# Tuning a minibinder against HxlR, side chain by side chain

A tyrosine juts from a helix of the bacterial HTH-type transcriptional activator HxlR, offering a binder both a ring to lean on and a hydroxyl to hydrogen-bond with. Around it lies a largely hydrophobic surface with a few charges at its edge.

The target sequence: MSLDHPETSAAPVSAPPSTSVCTPTLPGFTCGLDATLRVVSGKWKPLILYFLAQDGPTRYGELRRAIRDVSDKVLIQHLKELESDGLVKRTDYKEVPPRVDYGLTPLGVSLAQALVPLCTWGVENMAEVTRLFAQRDPSNGKGAKA

The starting design, an 82-residue minibinder with three helices: PSPYFKTSKERMELAFWFLFIMYVIILNDDGDDDARRRRLQRAAAMMERVFRRDVRRLDPAHQRQQRALFRRFMRIIRRAIQ

Predicted complex (target, then binder):
């Protein structure tokens, strides 16, 4: 039997395995769609991603001032979740006084690019969706209140 | 200036994203008191502040397009707030 040459390309995939794992949800949606919707869920997460996409790396205080209506507790929680999901990176420049920035990872940039056409559709159709929504809520069976 | 989104077209598309996010935030605020009114007024002020900052980063043709869109958006938002 000839010896096997198990080694292949000189540039093996360097992606760590743990960040590619998706928790599947079985009831009729693909794992990819469910994962995307969960990642952007949360009142302030799309807004945080917007400011980082628009401004580049940004200090906490600047994000806090840009959003204004979010508490420090909630903003910090959302930033930690976005970092844990691999969308945002925290960079400590190790300076005196301390400087720490939040920015998008390559995955975060890719997600932001994917969200643009979805939001463009929303803006282009907003008047019609608003009109249909206003007709539906009180009288058309959603809630069935009177 | 963003290292991630560099062209005037890309920045204009991000501005669509911002407008839609703010629309969703404003319309999902379902309180019925003076605190709600103040929150929505602050949200509208944020929309105007950020729009004015970001529209200046666009080429002139995109600025005209974005200003027209912003005015339509604000009419819809103000009606939804009342």
């Amino acid at each position: 039997m000839s010896l096997d040459h198990p080694e292949t390309s000189a540039a093996p995939v360097s992606a760590p395995p743990s960040t590619s794992v998706c928790t599947p949800t079985l009831p009729g949606f693909t794992c990819g769609l469910d994962a995307t919707l969960r990642v952007v869920s949360g009142k302030w997460k799309p807004l945080i991603l917007y400011f980082l996409a628009q401004d580049g790396p940004t200090r906490y205080g600047e994000l806090r001032r840009a959003i204004r209506d979010v508490s420090d507790k909630v903003l910090i929680q959302h930033l930690k979740e976005l970092e844990s999901d691999g969308l945002v990176k925290r960079t400590d420049y190790k300076e005196v006084p301390p400087r720490v920035d939040y920015g998008l990872t390559p995955l975060g940039v890719s997600l932001a690019q994917a969200l643009v056409p979805l939001c463009t559709w929303g803006v282009e159709n907003m008047a019609e969706v608003t009109r249909l929504f206003a007709q539906r809520d009180p009288s058309n069976g959603k809630g069935a209140k009177a | 200036p963003s290292p991630y989104f560099k062209t005037s077209k890309e920045r204009m598309e991000l501005a669509f994203w911002f407008l839609f996010i703010m629309y969703v935030i404003i319309l999902n605020d379902d309180g019925d008191d003076d605190a709600r009114r103040r929150r929505l007024q602050r949200a509208a002020a944020m929309m105007e502040r950020v729009f004015r900052r970001d529209v200046r980063r666009l080429d002139p043709a995109h600025q005209r397009q974005q200003r027209a869109l912003f005015r339509r958006f604000m009419r819809i938002i103000r009606r939804a707030i009342q």

That tyrosine is the target's Y50. Each mutant below alters the working design, meaning the best binder so far. All structures are models, and the effects on binding are computed from them rather than measured.

## I21→L

Binder I21, in helix 1, rests against target P46 and L47. What happens when leucine moves the side chain's branch point?

Prediction: Modelled binding is about the same, and I21 stays. Leucine keeps target P46 but loses L47, with no evident cost.

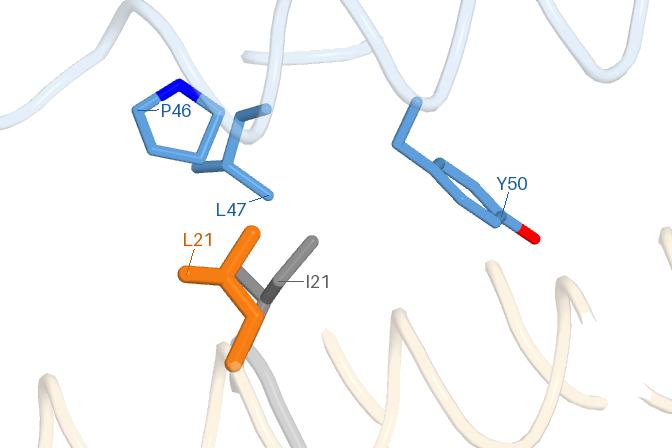
I21→L beside target P46, L47 and Y50, with the old side chain gray, the new one orange and target residues blue. Dashes in these pictures mark polar contacts in a single prediction; the description keeps to bonds found in a majority of the models.

## W17→M

Binder W17, also in helix 1, sits among target L49, Y50, A112, L115 and C119. How does a slimmer methionine fare?

Prediction: The mutation is predicted to strengthen binding and enters the working design. Methionine retains target Y50, L115 and C119. It touches less of the target, so the gain may come from an easier fit in a pocket that is tight for tryptophan.

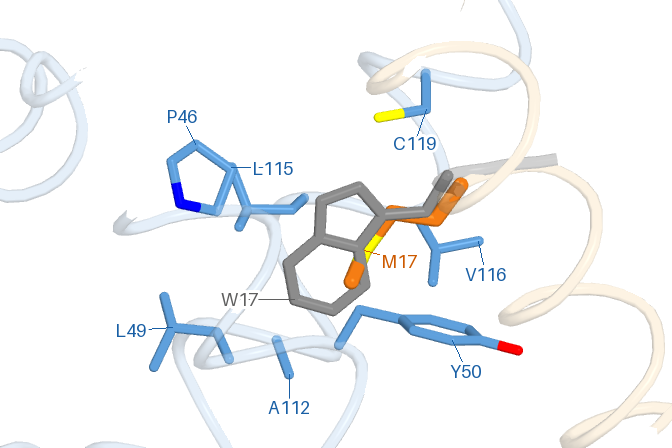
W17→M among target L49, Y50, A112, L115 and C119.

## Y4→F and F20→Q

In the binder's opening loop, Y4 touches target L52, A53, G56, P57, L104 and V109, and hydrogen-bonds to the L104 backbone. F20, in helix 1, meets target C119 and G122. What if the first loses its hydroxyl and the second turns polar?

Prediction: This mutant is a far poorer predicted binder and is set aside. The model cannot place it reliably, so its contacts are unknown. Losing the hydrogen bond or burying a polar amide could each be responsible.

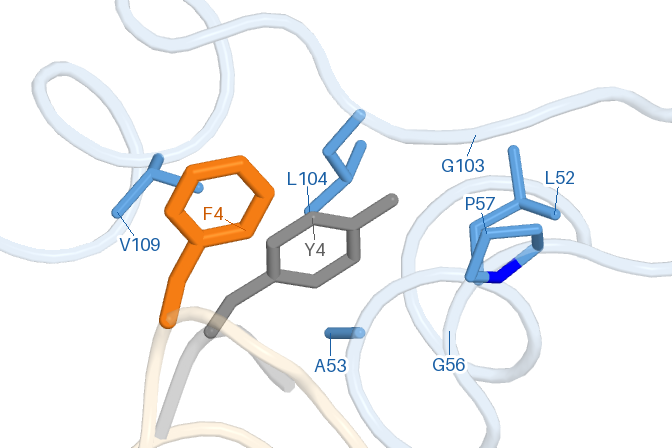
Y4→F with target L52, A53, L104 and V109.

## R11→L and I76→V

Binder R11, in helix 1, only grazes target Q54, while I76, in helix 3, leans on target M126. What do leucine and valine do here?

Prediction: The pair is predicted to weaken binding greatly, and neither is kept. The leucine meets target Q54 and the valine T130, but the whole binder shifts. Although new contacts form, binder Y4 loses its hydrogen bond to target L104. That disturbance may explain the drop, which cannot be assigned to either mutation alone.

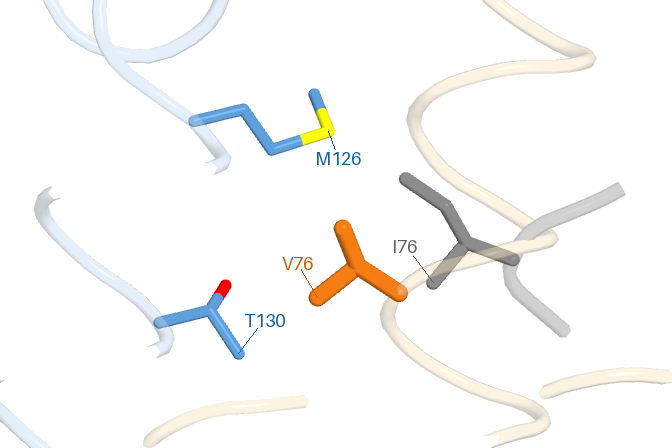
I76→V near target M126 and T130.

## A43→R

Binder A43, in helix 2, has no lasting contact with the target. Does a long, positive side chain change things?

Prediction: The mutant is predicted to bind better and becomes the working design. Arginine forms a salt bridge with target D69, which plausibly outweighs repulsion from nearby target K43. Elsewhere, binder M17 gains target V116 and binder N28 reaches target F133, while the opening loop sheds some contacts.

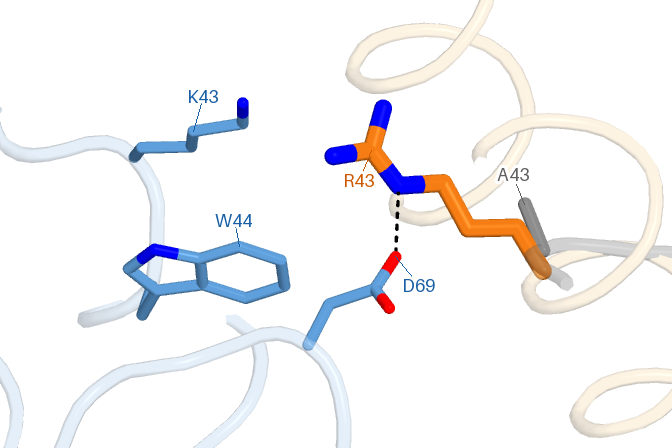
A43→R with target K43, W44 and D69.

## F5→Q and E13→K

Binder F5, in the opening loop, lies against target A53, A112 and Q113. E13, in helix 1, touches target V116. What follows from making one polar and reversing the other's charge?

Prediction: Together they are predicted to weaken binding, so both are dropped. Lysine still reaches target V116, but glutamine finds no stable partner, and binder S2 loses its hydrogen bonds to target A53 and Q54. A loosened loop is a likely cause, though the charge reversal may contribute.

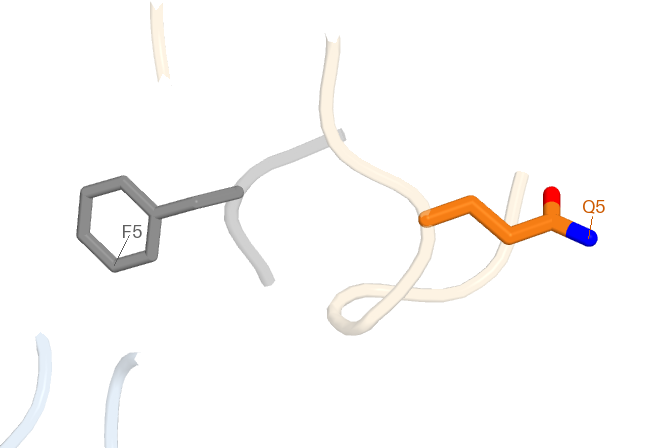
F5→Q, with the old binder laid onto the new pose and no target residue near enough to draw.

## F16→Q and F73→M

Binder F16, in helix 1, brushes target V123, while F73, in helix 3, presses on target V123 and M126. What happens when both rings give way to flexible chains?

Prediction: The result is a better predicted binder, and both mutations carry forward. Glutamine settles against target V123 and methionine keeps M126. Binder F5, V24 and I25 gain target V116, F133 and K43, respectively. Less bulk may let the binder seat more comfortably, but neither mutation can be credited alone.

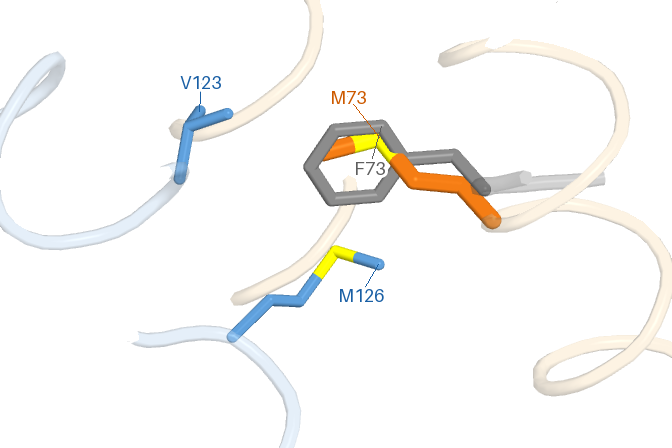
F73→M beside target V123 and M126.

## D32→E and D54→T

Binder D32 sits in a loop with no regular target partner. D54, in helix 2, hydrogen-bonds to target Y50 and touches Q54. How do glutamate and threonine compare?

Prediction: Predicted binding hardly moves, and both aspartates stay. Glutamate remains unengaged and threonine only skims target Y50 and Q54, suggesting that this hydrogen bond is dispensable.

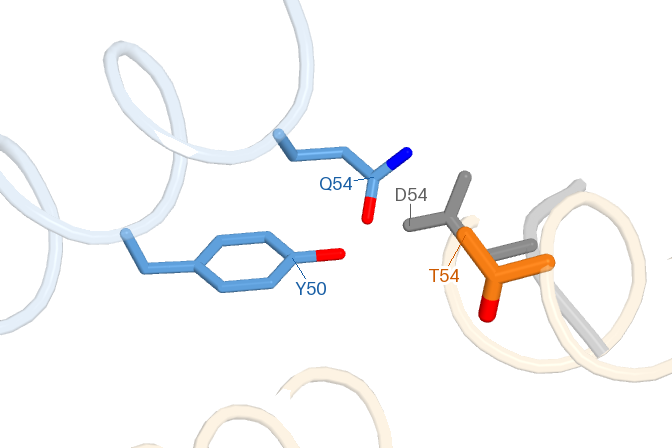
D54→T near target Y50 and Q54.

## L14→V

Binder L14, in helix 1, spans target Y50, A53 and Q54. What does a shorter hydrophobic side chain do?

Prediction: The valine mutant is predicted to bind worse, so L14 remains. Valine reaches only target Y50, and binder F5 loses target A53 and A112. Leucine's extra length probably fills this patch and supports the neighboring loop.

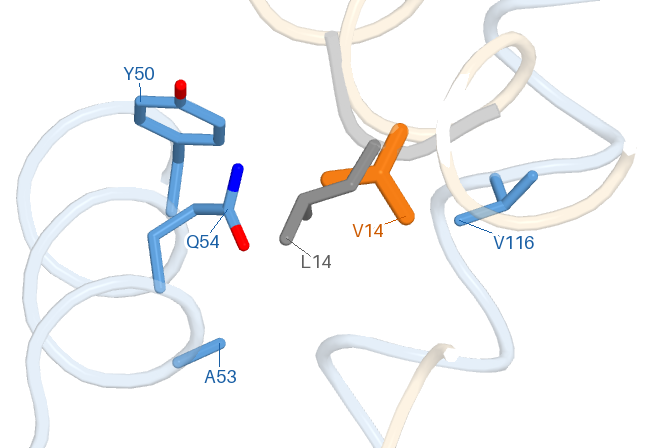
L14→V with target Y50, A53, Q54 and V116.

## D30→N

Binder D30, in the loop after helix 1, makes glancing contact with target P138. Does its charge matter?

Prediction: Binding is predicted to be essentially unchanged, and D30 stays. Asparagine only brushes target D137, P138 and S139, consistent with a peripheral position.

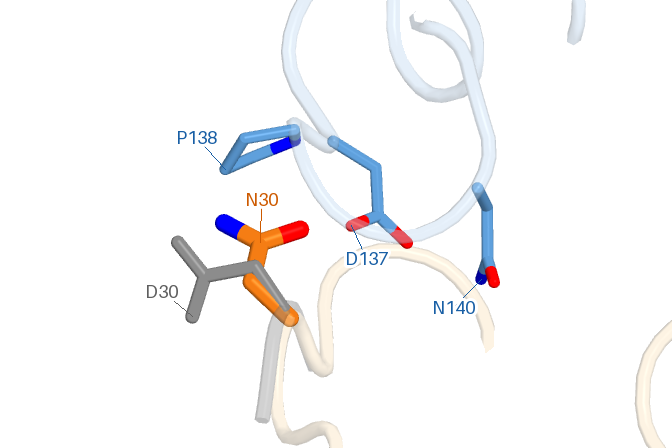
D30→N near target D137, P138 and N140.

## M46→F

Binder M46, in helix 2, nestles against target L47, F51 and I67. How does an aromatic ring fare there?

Prediction: The two are comparable predicted binders, and methionine is retained. Phenylalanine keeps target F51 and exchanges L47 and I67 for A66, apparently an even trade.

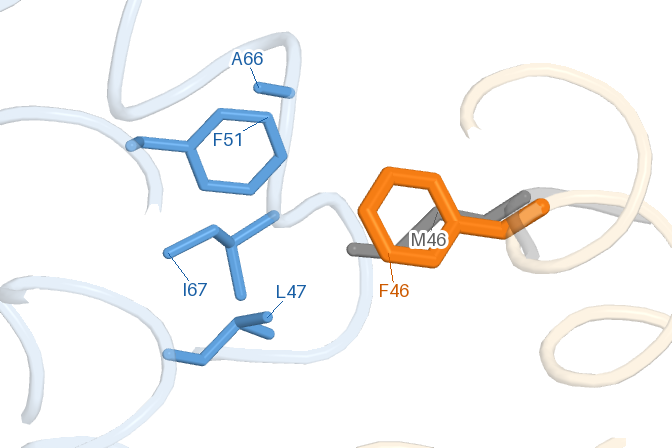
M46→F among target L47, F51, A66 and I67.

## Y23→F

Binder Y23, in helix 1, lies on target M126 and hydrogen-bonds to T130. What is its hydroxyl worth?

Prediction: Removing it leaves computed binding about level, and Y23 stays. The ring still covers target M126, so the lost hydrogen bond seems to add little.

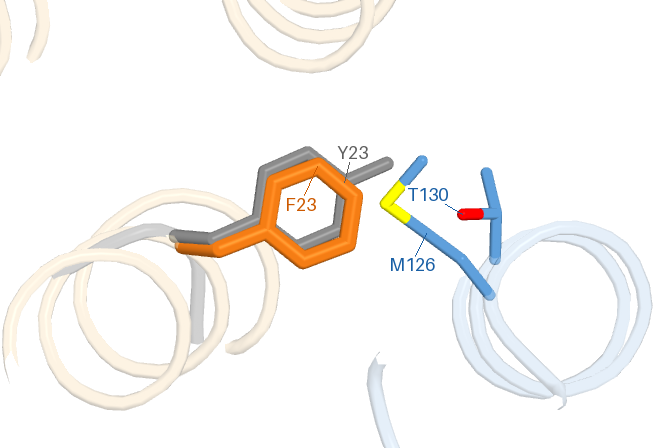
Y23→F beside target M126 and T130.

## R49→W

Binder R49, in helix 2, sits close to another positive charge, target R68. What if neutral tryptophan replaces it?

Prediction: No real change in binding is predicted, and R49 remains. Tryptophan removes the like-charge pairing but finds no lasting contact. Any repulsion was perhaps mild.

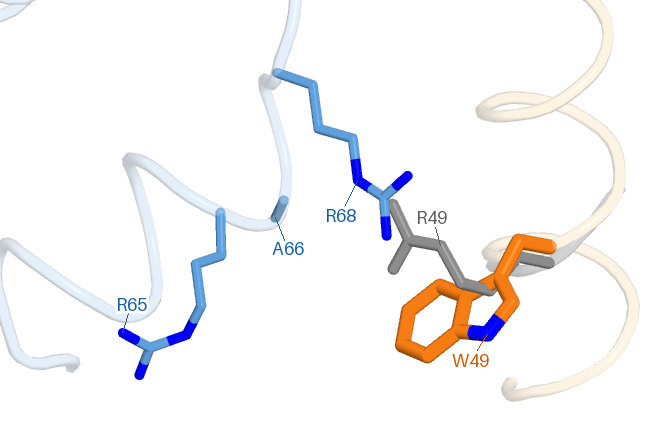
R49→W near target R65, A66 and R68.

## Q16→M

Binder Q16 now rests on target V123. Does a hydrophobic chain of similar length behave differently?

Prediction: The mutant is predicted to bind about as well, so Q16 is kept. Methionine adds target C119 and T120, while binder F5 loses target V116 and binder L69 loses target M126. These changes may cancel.

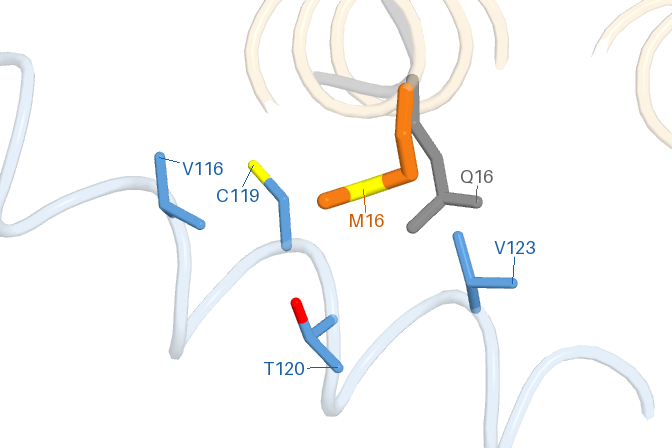
Q16→M with target V116, C119, T120 and V123.

## R42→G

Binder R42, in helix 2, forms a salt bridge with target D69. What happens without its side chain?

Prediction: Modelled binding holds steady, and the working design keeps R42. Glycine loses the bridge, but neighboring binder R43 may be enough to satisfy target D69.

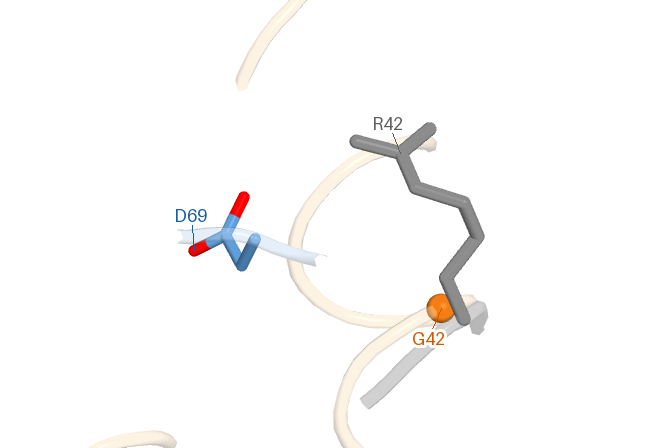
R42→G beside target D69.

## M46→V

Binder M46 still touches target L47, F51 and I67. How does a small, branched replacement compare?

Prediction: Valine makes little difference to predicted binding and is not adopted. It touches target R68 instead of methionine's partners. The contacts do not explain why that costs so little.

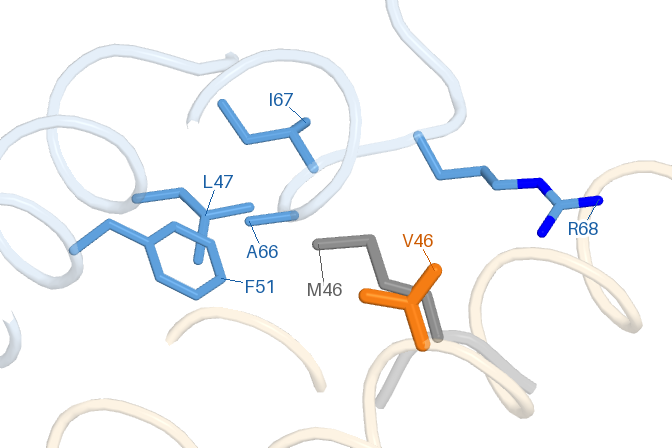
M46→V with target L47, F51, I67 and R68.

## M17→F

Binder M17 lies among target Y50, L115, V116 and C119. What if a ring returns here, this time phenylalanine?

Prediction: The mutant is a similar predicted binder, and M17 stays. Phenylalanine holds target Y50, L115 and C119, and binder Q16 gains a hydrogen bond to target T120. Tryptophan's drawback therefore looks like size rather than aromaticity.

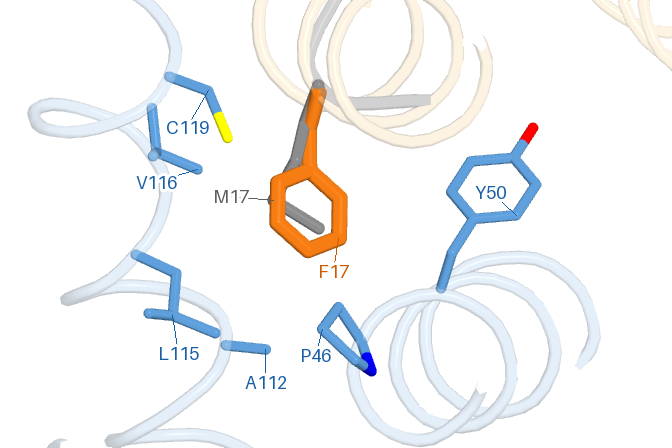
M17→F among target Y50, L115, V116 and C119.

## V50→I

Binder V50, in helix 2, contacts target F51. Does an extra carbon matter?

Prediction: Expected binding is much the same, and V50 remains. Isoleucine meets the same ring and apparently finds nothing more to grip.

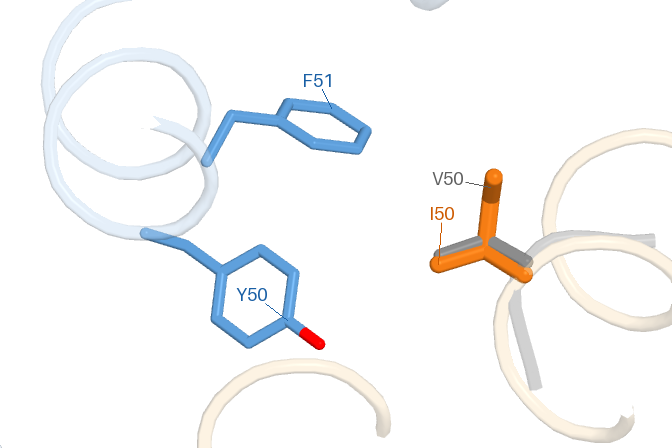
V50→I beside target Y50 and F51.

## What HxlR wants from a binder

The best design of the series carries W17→M, A43→R, F16→Q and F73→M. It is predicted to bind far better than the start, with a confidently modelled interface.

Its sequence: PSPYFKTSKERMELAQMFLFIMYVIILNDDGDDDARRRRLQRRAAMMERVFRRDVRRLDPAHQRQQRALFRRMMRIIRRAIQ

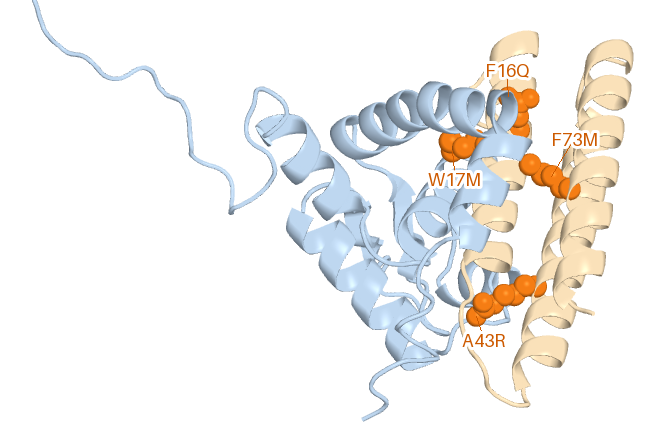
The final complex, with the target pale blue, the binder pale orange and side chains that differ from the start as orange spheres.

The predictions favor a hydrophobic face on binder helix 1, laid across target L47, Y50 and C119. Size matters on this face: leucine is preferred to valine at position 14, and methionine or phenylalanine to tryptophan at 17. They also favor arginine at binder position 43, within reach of target D69, and flexible chains over a pair of phenylalanines at 16 and 73.

Binder Y4, F5, F20 and I76 are safest left alone, though the evidence for each comes from a double mutant. Binder positions 21, 23, 46 and 50 accept the hydrophobic alternatives tried, and the charges at 30, 42, 49 and 54 each appear dispensable. Above all, the predictions argue against overfilling the pocket at position 17, shortening the side chain at 14, or loosening the binder's opening loop from the target surface around A53 and L104.